Designing a minibinder against leucine-responsive regulatory protein

How can a small helical protein grip a surface that is part helix and part strand? This site on leucine-responsive regulatory protein sets oily methionines and leucines, which favor burial, beside charged side chains and backbone groups that need polar partners once water is displaced.

Target sequence: MSLDRIDKNILRELQRNGRISNVELSKKVGLSATPCLERVKRLEKQGVIKSYTALLDPQYLDASLLVYIELTLKRTSADVFDRFNEAAKQLDSILECHLVSGDFDYLLKTRVADMSAYRKVLSETLLSLPDIKNSRTYVVMEEVKYLTNINIY

Starting binder: GDSEEKLLEILKELEEMDDTFEGLFKKYARVRRSPDPENRRKEIKEVKEELKEQAEEFDELFREFLEALEEEAERRRR

The two are predicted to dock like this:
């Protein structure tokens, strides 16, 4: 089932304010309350709306240091990527892990208080994951832009 | 043994780098607020290069640490 124009407007409004009331949302998208609620419930059931959450400011939570990590694997076996992927899913300190194209294999993201905390995360990460050949640390000096919204055309 | 002493030496060096990084982060926070745009750009570039060098040194030293850990683990399995 494809998204129609009203579905897209609902999604746009929810990306601006996930706490918007159904009454206010329905007014913004040109529906009465009941059909608006039915559409939102469908979008949730279909998985188009994955979850609702809050975005937090790391400055207040001792997580001001953002670090990206490039990992390269040794390629010692054909199943190394599968083993890596399963192990990486268990690392609670790693916020993102992406298999990427390029001259390294995985790009990881973590948020920590300082380099002492980063060193502990890196140790846990590299000792828990199979066949790491190399890691490269990128400390973020300034977060110039952060946007979670997906453009809806 | 020699491998354990090497591990402790590397760990001490890594811990000393914590203070160096903290100093550079504080320097960046100060220089980005500098009022003179030309001086601000110059100082930001300097801090960026210093952080790049520290991160490269950190990664190399950490790799040595992991290699020493793997060697010690291999030795103990025998």
């Amino acid at each position: 089932m494809s998204l129609d124009r009203i579905d897209k407007n609902i999604l746009r409004e929810l990306q601006r304010n996930g706490r918007i009331s159904n009454v206010e949302l329905s007014k913004k998208v040109g529906l009465s309350a009941t059909p608006c609620l039915e559409r939102v419930k469908r979008l949730e059931k279909q998985g188009v709306i994955k979850s609702y959450t809050a975005l937090l400011d790391p400055q207040y939570l001792d997580a001001s240091l953002l670090v990206y990590i490039e990992l390269t694997l040794k390629r010692t076996s054909a199943d190394v990527f599968d083993r890596f992927n399963e192990a990486a899913k268990q690392l609670d300190s790693i916020l993102e892990c992406h298999l990427v194209s390029g001259d390294f294999d995985y790009l990881l993201k973590t948020r920590v208080a300082d380099m002492s905390a980063y060193r502990k995360v890196l140790s846990e990460t590299l000792l828990s994951l199979p066949d790491i050949k190399n890691s490269r640390t990128y400390v973020v000096m300034e977060e110039v832009k952060y946007l979670t919204n997906i453009n809806i055309y | 043994g020699d491998s354990e002493e090497k591990l402790l030496e590397i760990l001490k060096e890594l811990e000393e780098m914590d203070d160096t990084f903290e100093g550079l982060f504080k320097k960046y926070a100060r220089v980005r607020r500098s009022p003179d745009p030309e001086n601000r750009r110059k100082e930001i570039k300097e801090v960026k290069e210093e952080l790049k060098e520290q991160a490269e040194e950190f990664d190399e030293l950490f790799r040595e640490f992991l290699e020493a850990l793997e060697e010690e683990a291999e030795r103990r399995r025998r």

The binder's first helix meets target L65, M115, S116, R119, V139, M141 and E142. Its second helix covers the target's helical stretch from M115 to L127 and reaches R136, T137 and M141. All structures and outcomes here are model predictions, and experiments might disagree. Mutations are always in the binder, and each candidate is built on and compared with the reference, the best design so far.

1. What does D18E+K48N+L69A do? D18, in helix 1, lies against target S116 and forms a salt bridge with R119. In helix 2, K48 rests on target M141 and L69 grazes L127. Result: The candidate is much less likely to bind, by the model. E18 keeps the bridge and adds target M115, N48 still meets M141, and A69 has no steady partner. These modest shifts do not explain so large a drop.

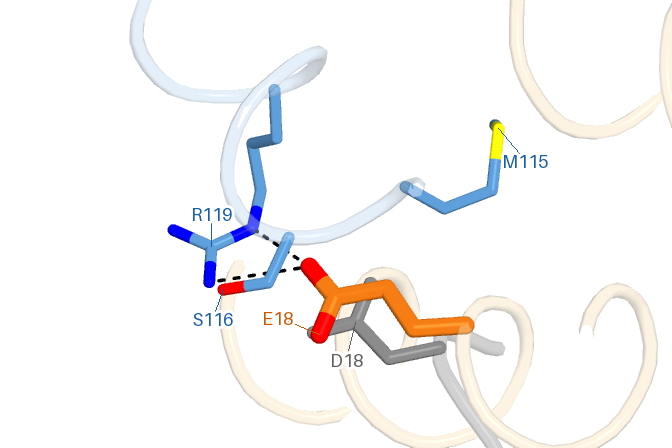
D18E beside target M115, S116 and R119, with the old side chain gray, the new one orange and target residues blue. Throughout, dashed lines are the polar contacts of just the one model drawn; a bond that most other predictions lack is treated as absent in the text.

2. How does L14Y+F58Y+F65Y fare? Binder L14 leans on target R119, F58 sits against M115, Y118 and L122, and F65 brushes S123. Result: The set is predicted to be deleterious. The tyrosines retain those partners and Y58 hydrogen-bonds to the target's M115 backbone, but binder F62 loses S123. Burying hydroxyls may cost more than the new bond repays.

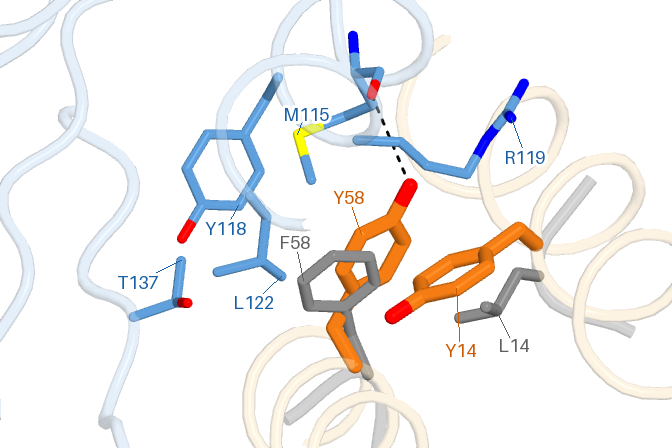
F58Y and L14Y near target M115, Y118, R119 and L122.

3. What follows from D18A+Y28T+L51Y? D18 pairs with target R119, Y28 touches M141 and hydrogen-bonds to E142, and L51 lies on M141. Result: The predicted effect is strongly deleterious. A18 and T28 lose those polar links, although binder E15 takes up R119. Y51 reaches target V139 while binder F25 loses it, suggesting that the added bulk displaces a useful ring.

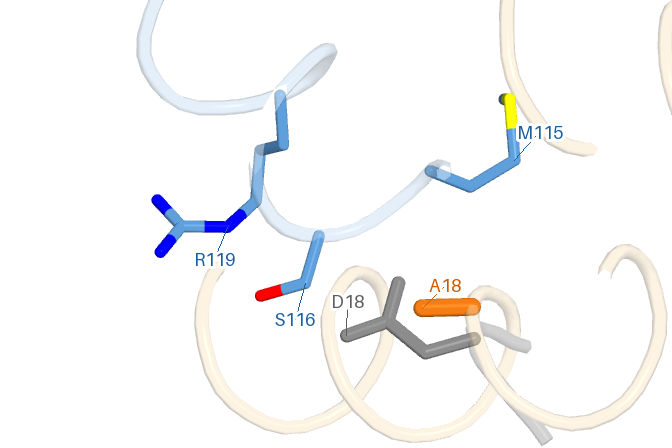
D18A with target M115, S116 and R119.

4. What about F25Y+K48H+D59A? F25 covers target L65 and V139, K48 touches M141, and D59 lies along R136 and T137, hydrogen-bonding to both the backbone and side chain of T137. Result: By the model, binding becomes far less likely. No reliable bound arrangement emerges, so contacts cannot be read. Alanine cannot make the aspartate's hydrogen bonds, which is one plausible cause.

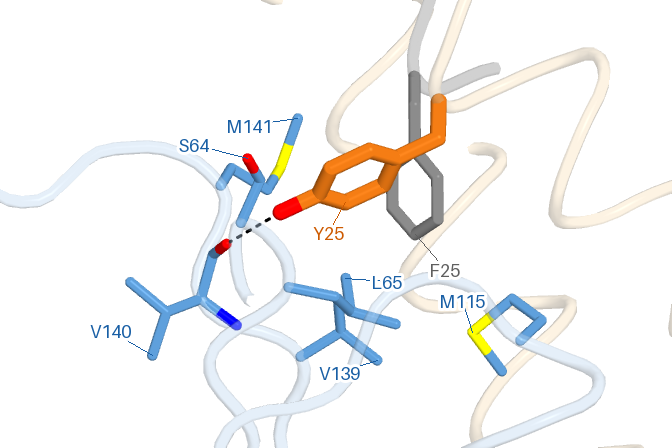
F25Y shown with target L65, M115, V139, V140 and M141.

5. How does D18Y+F25L+E70L compare? D18 forms a salt bridge with target R119, E70 forms one with target K74, and F25 contacts L65 and V139. Result: The combination is predicted to be neutral, and the reference stays. Both bridges vanish and L25 retains only V139. However, Y18 lies against target M115 and S116, binder F21 gains V139, and F62 gains R119, so added packing may offset the losses.

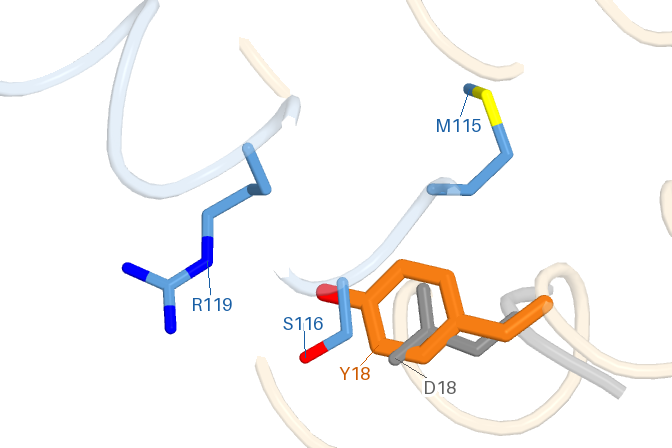
D18Y next to target M115, S116 and R119.

6. What happens with L11E+R32K+R63K? L11 has no steady target partner, while R32 only skims target E142 and R63 skims N134. Result: This candidate is more likely to bind, by the model, and becomes the reference, carrying all three mutations forward. K32 forms a salt bridge with E142, and binder F62 gains target R119. E11 and K63 make no lasting contact. The new charge pair is a plausible contributor, though it is not tested alone.

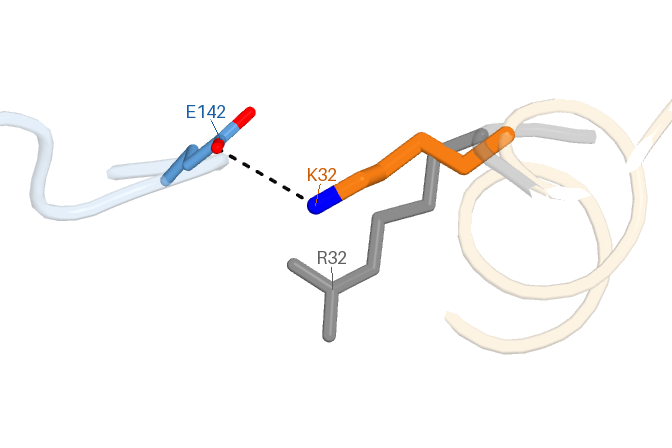
R32K beside target E142.

7. What is the effect of K48R+F58M? K48 rests on target M141, and F58 is surrounded by M115, Y118, R119 and L122. Result: A deleterious effect is predicted. R48 keeps M141, while M58 gains target T137 but gives up R119 and L122. A flexible chain probably fills this helical surface less well than a broad ring.

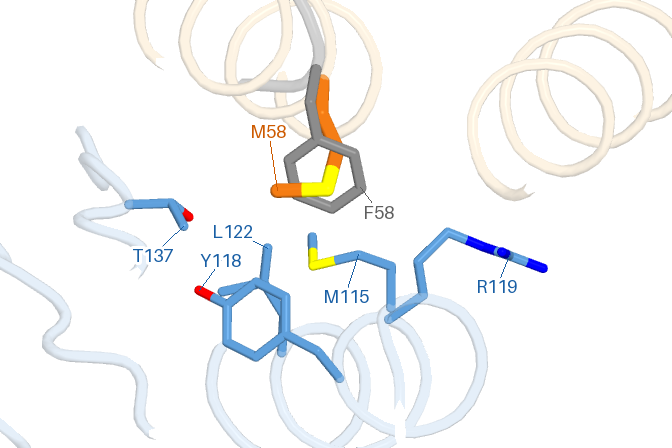
F58M among target M115, Y118, R119, L122 and T137.

8. How does the binder take D18Y+F25Y+K32R? D18 pairs with target R119, F25 covers L65 and V139, and K32 pairs with E142. Result: It is far less likely to bind, by the model. Y18 loses the bridge, which passes to binder E11, while R32 keeps its own. Y25 adds a hydrogen bond to the target's V140 backbone. Since D18Y is tolerated in candidate 5, suspicion falls on its companions or on the combination.

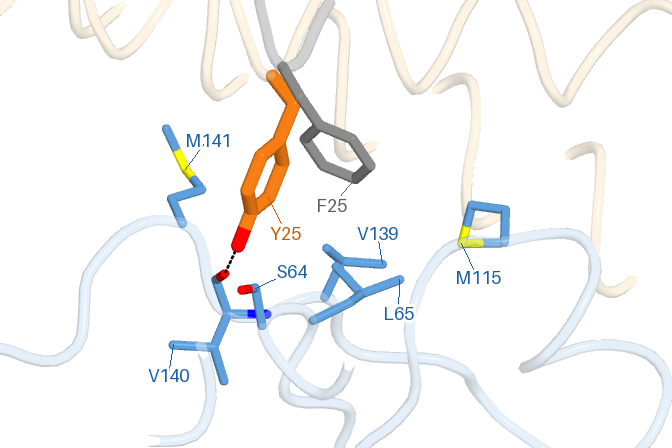
F25Y with target L65, V139, V140 and M141.

9. What comes of F25Y+L66F? F25 lies on target L65 and V139, and L66 on L126 and L127. Result: The pair is predicted to be deleterious. Y25 trades V139 for M141, while F66 keeps both leucines. Every candidate with Y25 has lost ground, hinting that this oily patch dislikes a hydroxyl, although the larger F66 could also contribute.

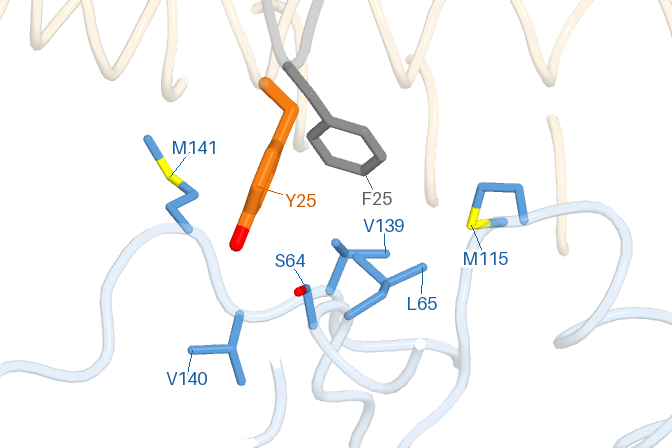
F25Y near target L65, V139 and M141.

10. What does D18W+Y28K+F58M bring? D18 bridges to target R119, Y28 meets M141 and hydrogen-bonds to E142, and F58 contacts M115, Y118, R119 and L122. Result: The model makes binding much less likely. W18 lies against R119 without a charge pair, K28 bonds to the M141 backbone, and M58 retains only Y118 while adding T137. Binder E15 pairs with R119, but L14 and F62 lose it, suggesting disrupted packing along the target helix.

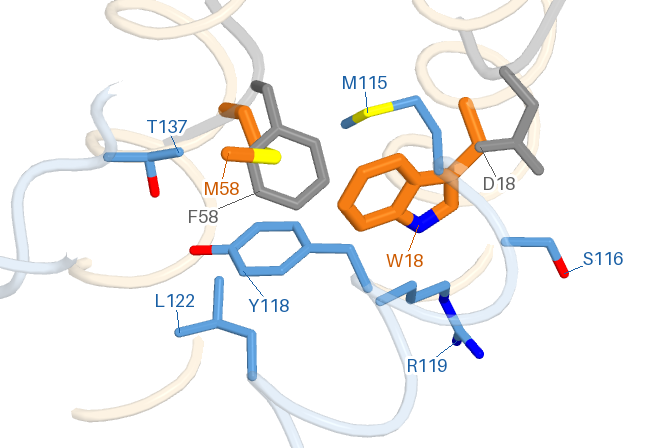
F58M and D18W with target M115, Y118, R119 and L122.

11. How does F62Y+E72Y turn out? F62 spans target R119, L122, S123 and L126, whereas E72 has no steady partner. Result: The prediction is deleterious. Y62 hydrogen-bonds to the S123 backbone but loses R119, and Y72 makes no stable contact. The hydroxyl may pull the ring from a better seat.

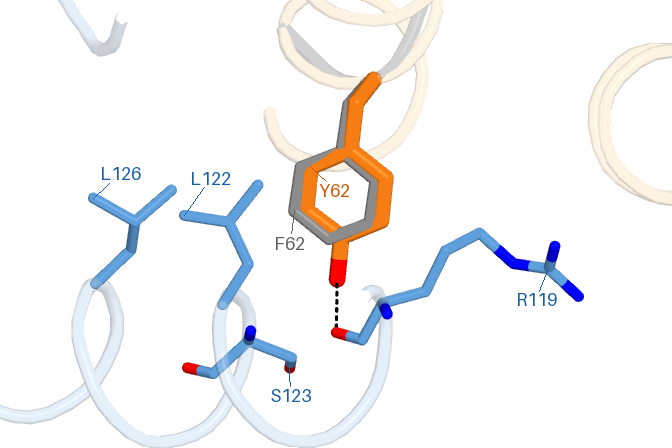
F62Y against target R119, L122, S123 and L126.

12. What changes with E15A+D59N? E15 grazes target R119, and D59 hydrogen-bonds to the backbone and side chain of T137. Result: This pair is predicted to be strongly deleterious. A15 still grazes R119, though binder F62 loses it. N59 keeps only the backbone bond, probably because an amide cannot accept hydrogen bonds through both ends as a carboxylate can.

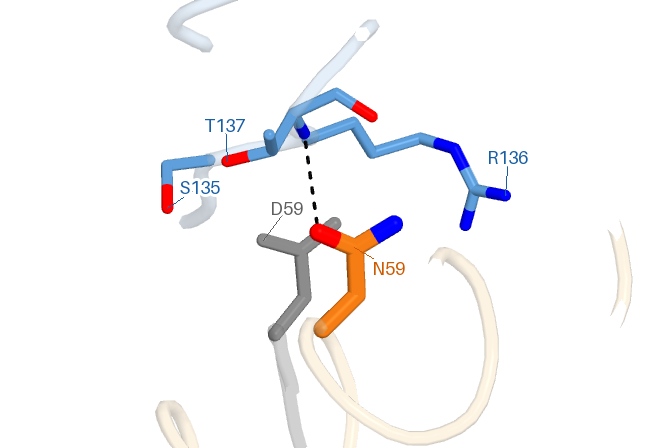
D59N beside target S135, R136 and T137.

13. What results from L14R+K48I? L14 leans on target R119 and K48 on M141. Result: By the model, the candidate is less likely to bind. I48 leaves M141. R14 stays beside R119, which gains binder E11 and E15 as partners, while F62 loses R119 and S123. Neighboring positive charges may unsettle this patch, and the lost methionine contact may add to the cost.

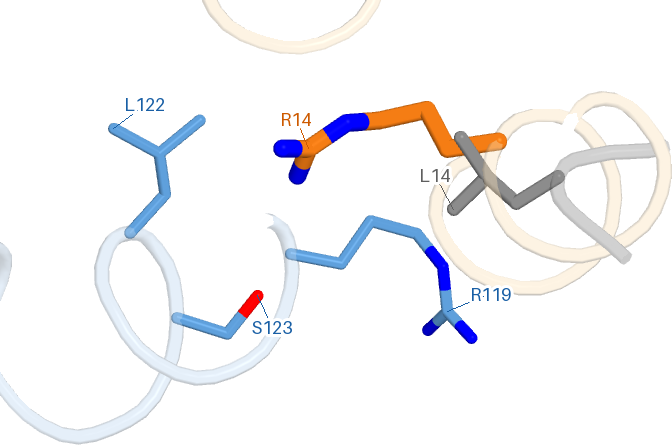
L14R near target R119, L122 and S123.

14. How does Y28N+L66I perform? Y28 touches target M141 and hydrogen-bonds to E142, and L66 covers L126 and L127. Result: The pair is predicted to be beneficial, and both mutations enter the new reference. I66 keeps both leucines. N28 and binder K32 hydrogen-bond to the M141 backbone, though K32 gives up its salt bridge. Binder F25 gains target M115, and V47 gains M141. The smaller asparagine may let the loop settle closer, but neither mutation is isolated.

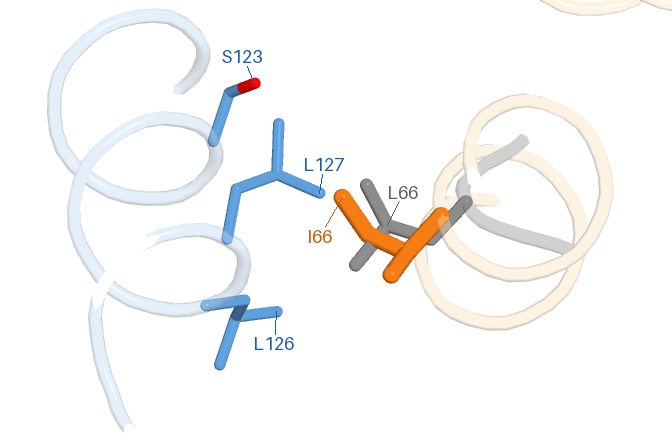
L66I with target S123, L126 and L127.

15. What does F21W+K32Y change? F21 touches target M115, while K32 bonds to the M141 backbone and lies against E142. Result: The candidate is about as likely to bind, by the model, and is not adopted. W21 adds target V139, Y32 keeps only E142, and binder D18 loses M115 and S116. Gains and losses seem to cancel.

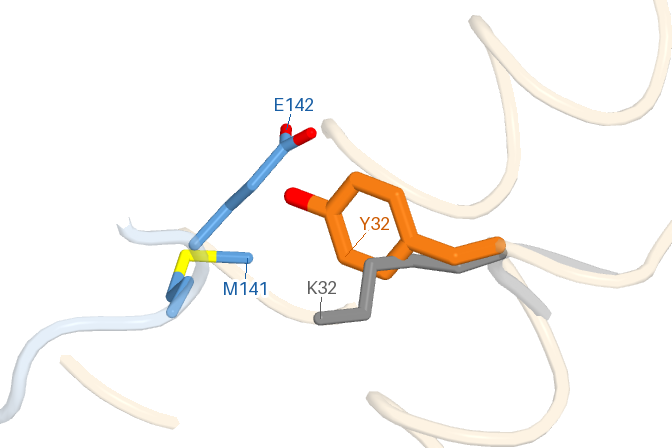
K32Y beside target M141 and E142.

16. What about K32Y+F62D? K32 meets target M141 and E142, and F62 covers R119, L122, S123 and L126. Result: A strongly deleterious effect is predicted. Y32 hydrogen-bonds to E142, but D62 retains only L122. With K32Y tolerated in candidate 15, the likelier cause is putting a small charged group where a ring covered leucines.

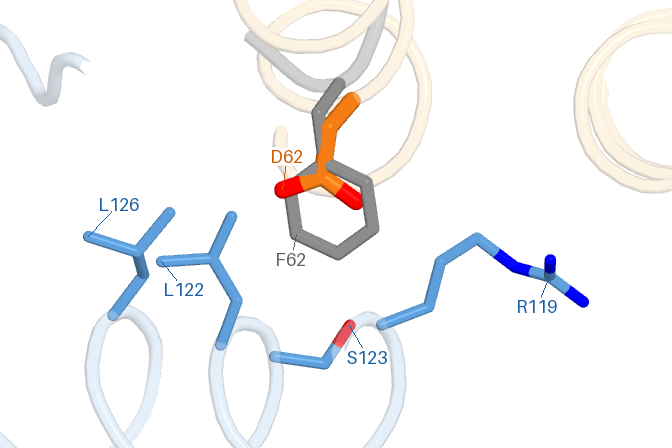
F62D among target R119, L122, S123 and L126.

17. How does D59N+A73L fare? D59 lies along target R136 and hydrogen-bonds to T137, while A73 has no steady partner. Result: Binding is less likely, by the model. L73 finds no partner either, and N59 again loses the bond to the T137 side chain. Binder F58 gains T137 and L69 gains L127, apparently without compensating. The repeat strengthens the case for aspartate.

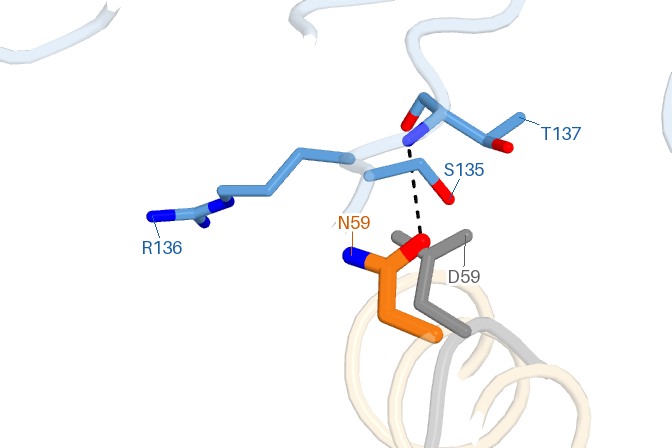
D59N with target S135, R136 and T137.

18. What follows from L51I+K63R? L51 rests on target M141, and K63, in the current reference, hydrogen-bonds to N134. Result: The change is predicted to be neutral, leaving the reference in place. I51 preserves the methionine contact, R63 only brushes target K133 and N134, and binder D18 loses M115. The N134 bond thus seems dispensable.

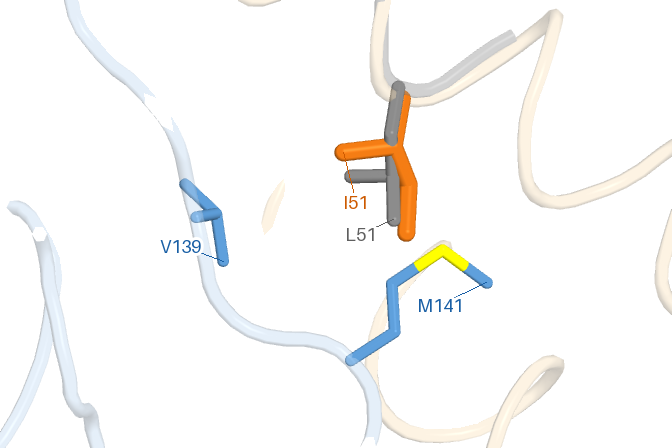
L51I near target V139 and M141.

19. What is the effect of E22K+D59Q? E22 has no steady target partner, and D59 is hydrogen-bonded to target T137. Result: The candidate is far less likely to bind, by the model. K22 makes no lasting contact. Q59 leaves T137 for the S135 backbone, and binder K63 loses N134. The longer amide appears out of register with the strand, though the charge reversal at 22 may also matter.

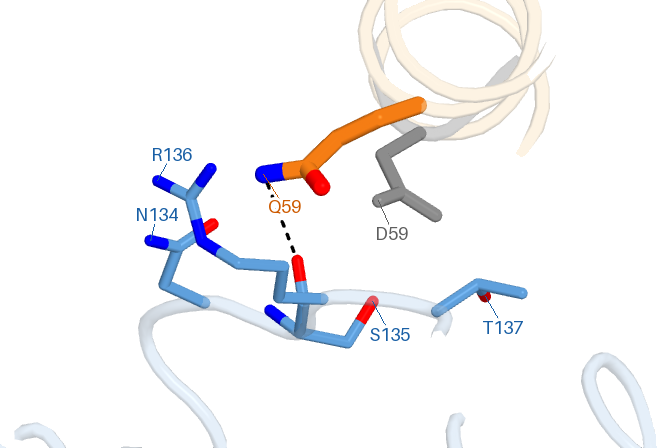
D59Q beside target N134, S135, R136 and T137.

The best design overall is candidate 14, which carries L11E+Y28N+R32K+R63K+L66I. Its interface is confidently modelled, and it is predicted to be more likely to bind than the starting binder.

Final binder: GDSEEKLLEIEKELEEMDDTFEGLFKKNARVKRSPDPENRRKEIKEVKEELKEQAEEFDELFKEFIEALEEEAERRRR

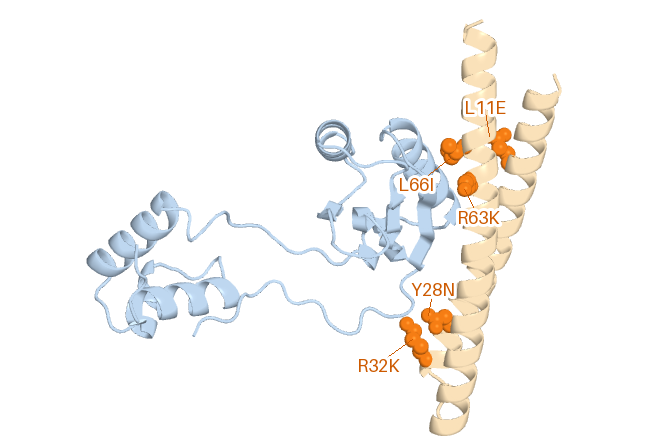
The final complex, with the target pale blue, the binder pale orange and side chains that differ from the start as orange spheres.

What does this target want from a binder? Mutations always come in groups here, so each preference is an inference. The predictions favor phenylalanine at binder 58 and 62, covering the target helix from M115 to L126, and aspartate at binder 59, bonding to the backbone and side chain of target T137. They favor a nonpolar side chain at binder 25 against target V139, leucine at 14 against R119, and leucine or isoleucine at 51 and 66 against M141 and the L126–L127 patch respectively.

At the target's M141–E142 loop, the favored design uses binder N28 and K32 for backbone hydrogen bonds, with K48 resting on the methionine. Binder D18 suits target R119, although that salt bridge can be lost in one combination without a predicted penalty. The predictions disfavor tyrosine at 25, 58 or 62, methionine at 58, a charge at 14 or 62, and the tested replacements of K48 and D59. An extra hydrogen bond does not seem to repay disturbed hydrophobic packing.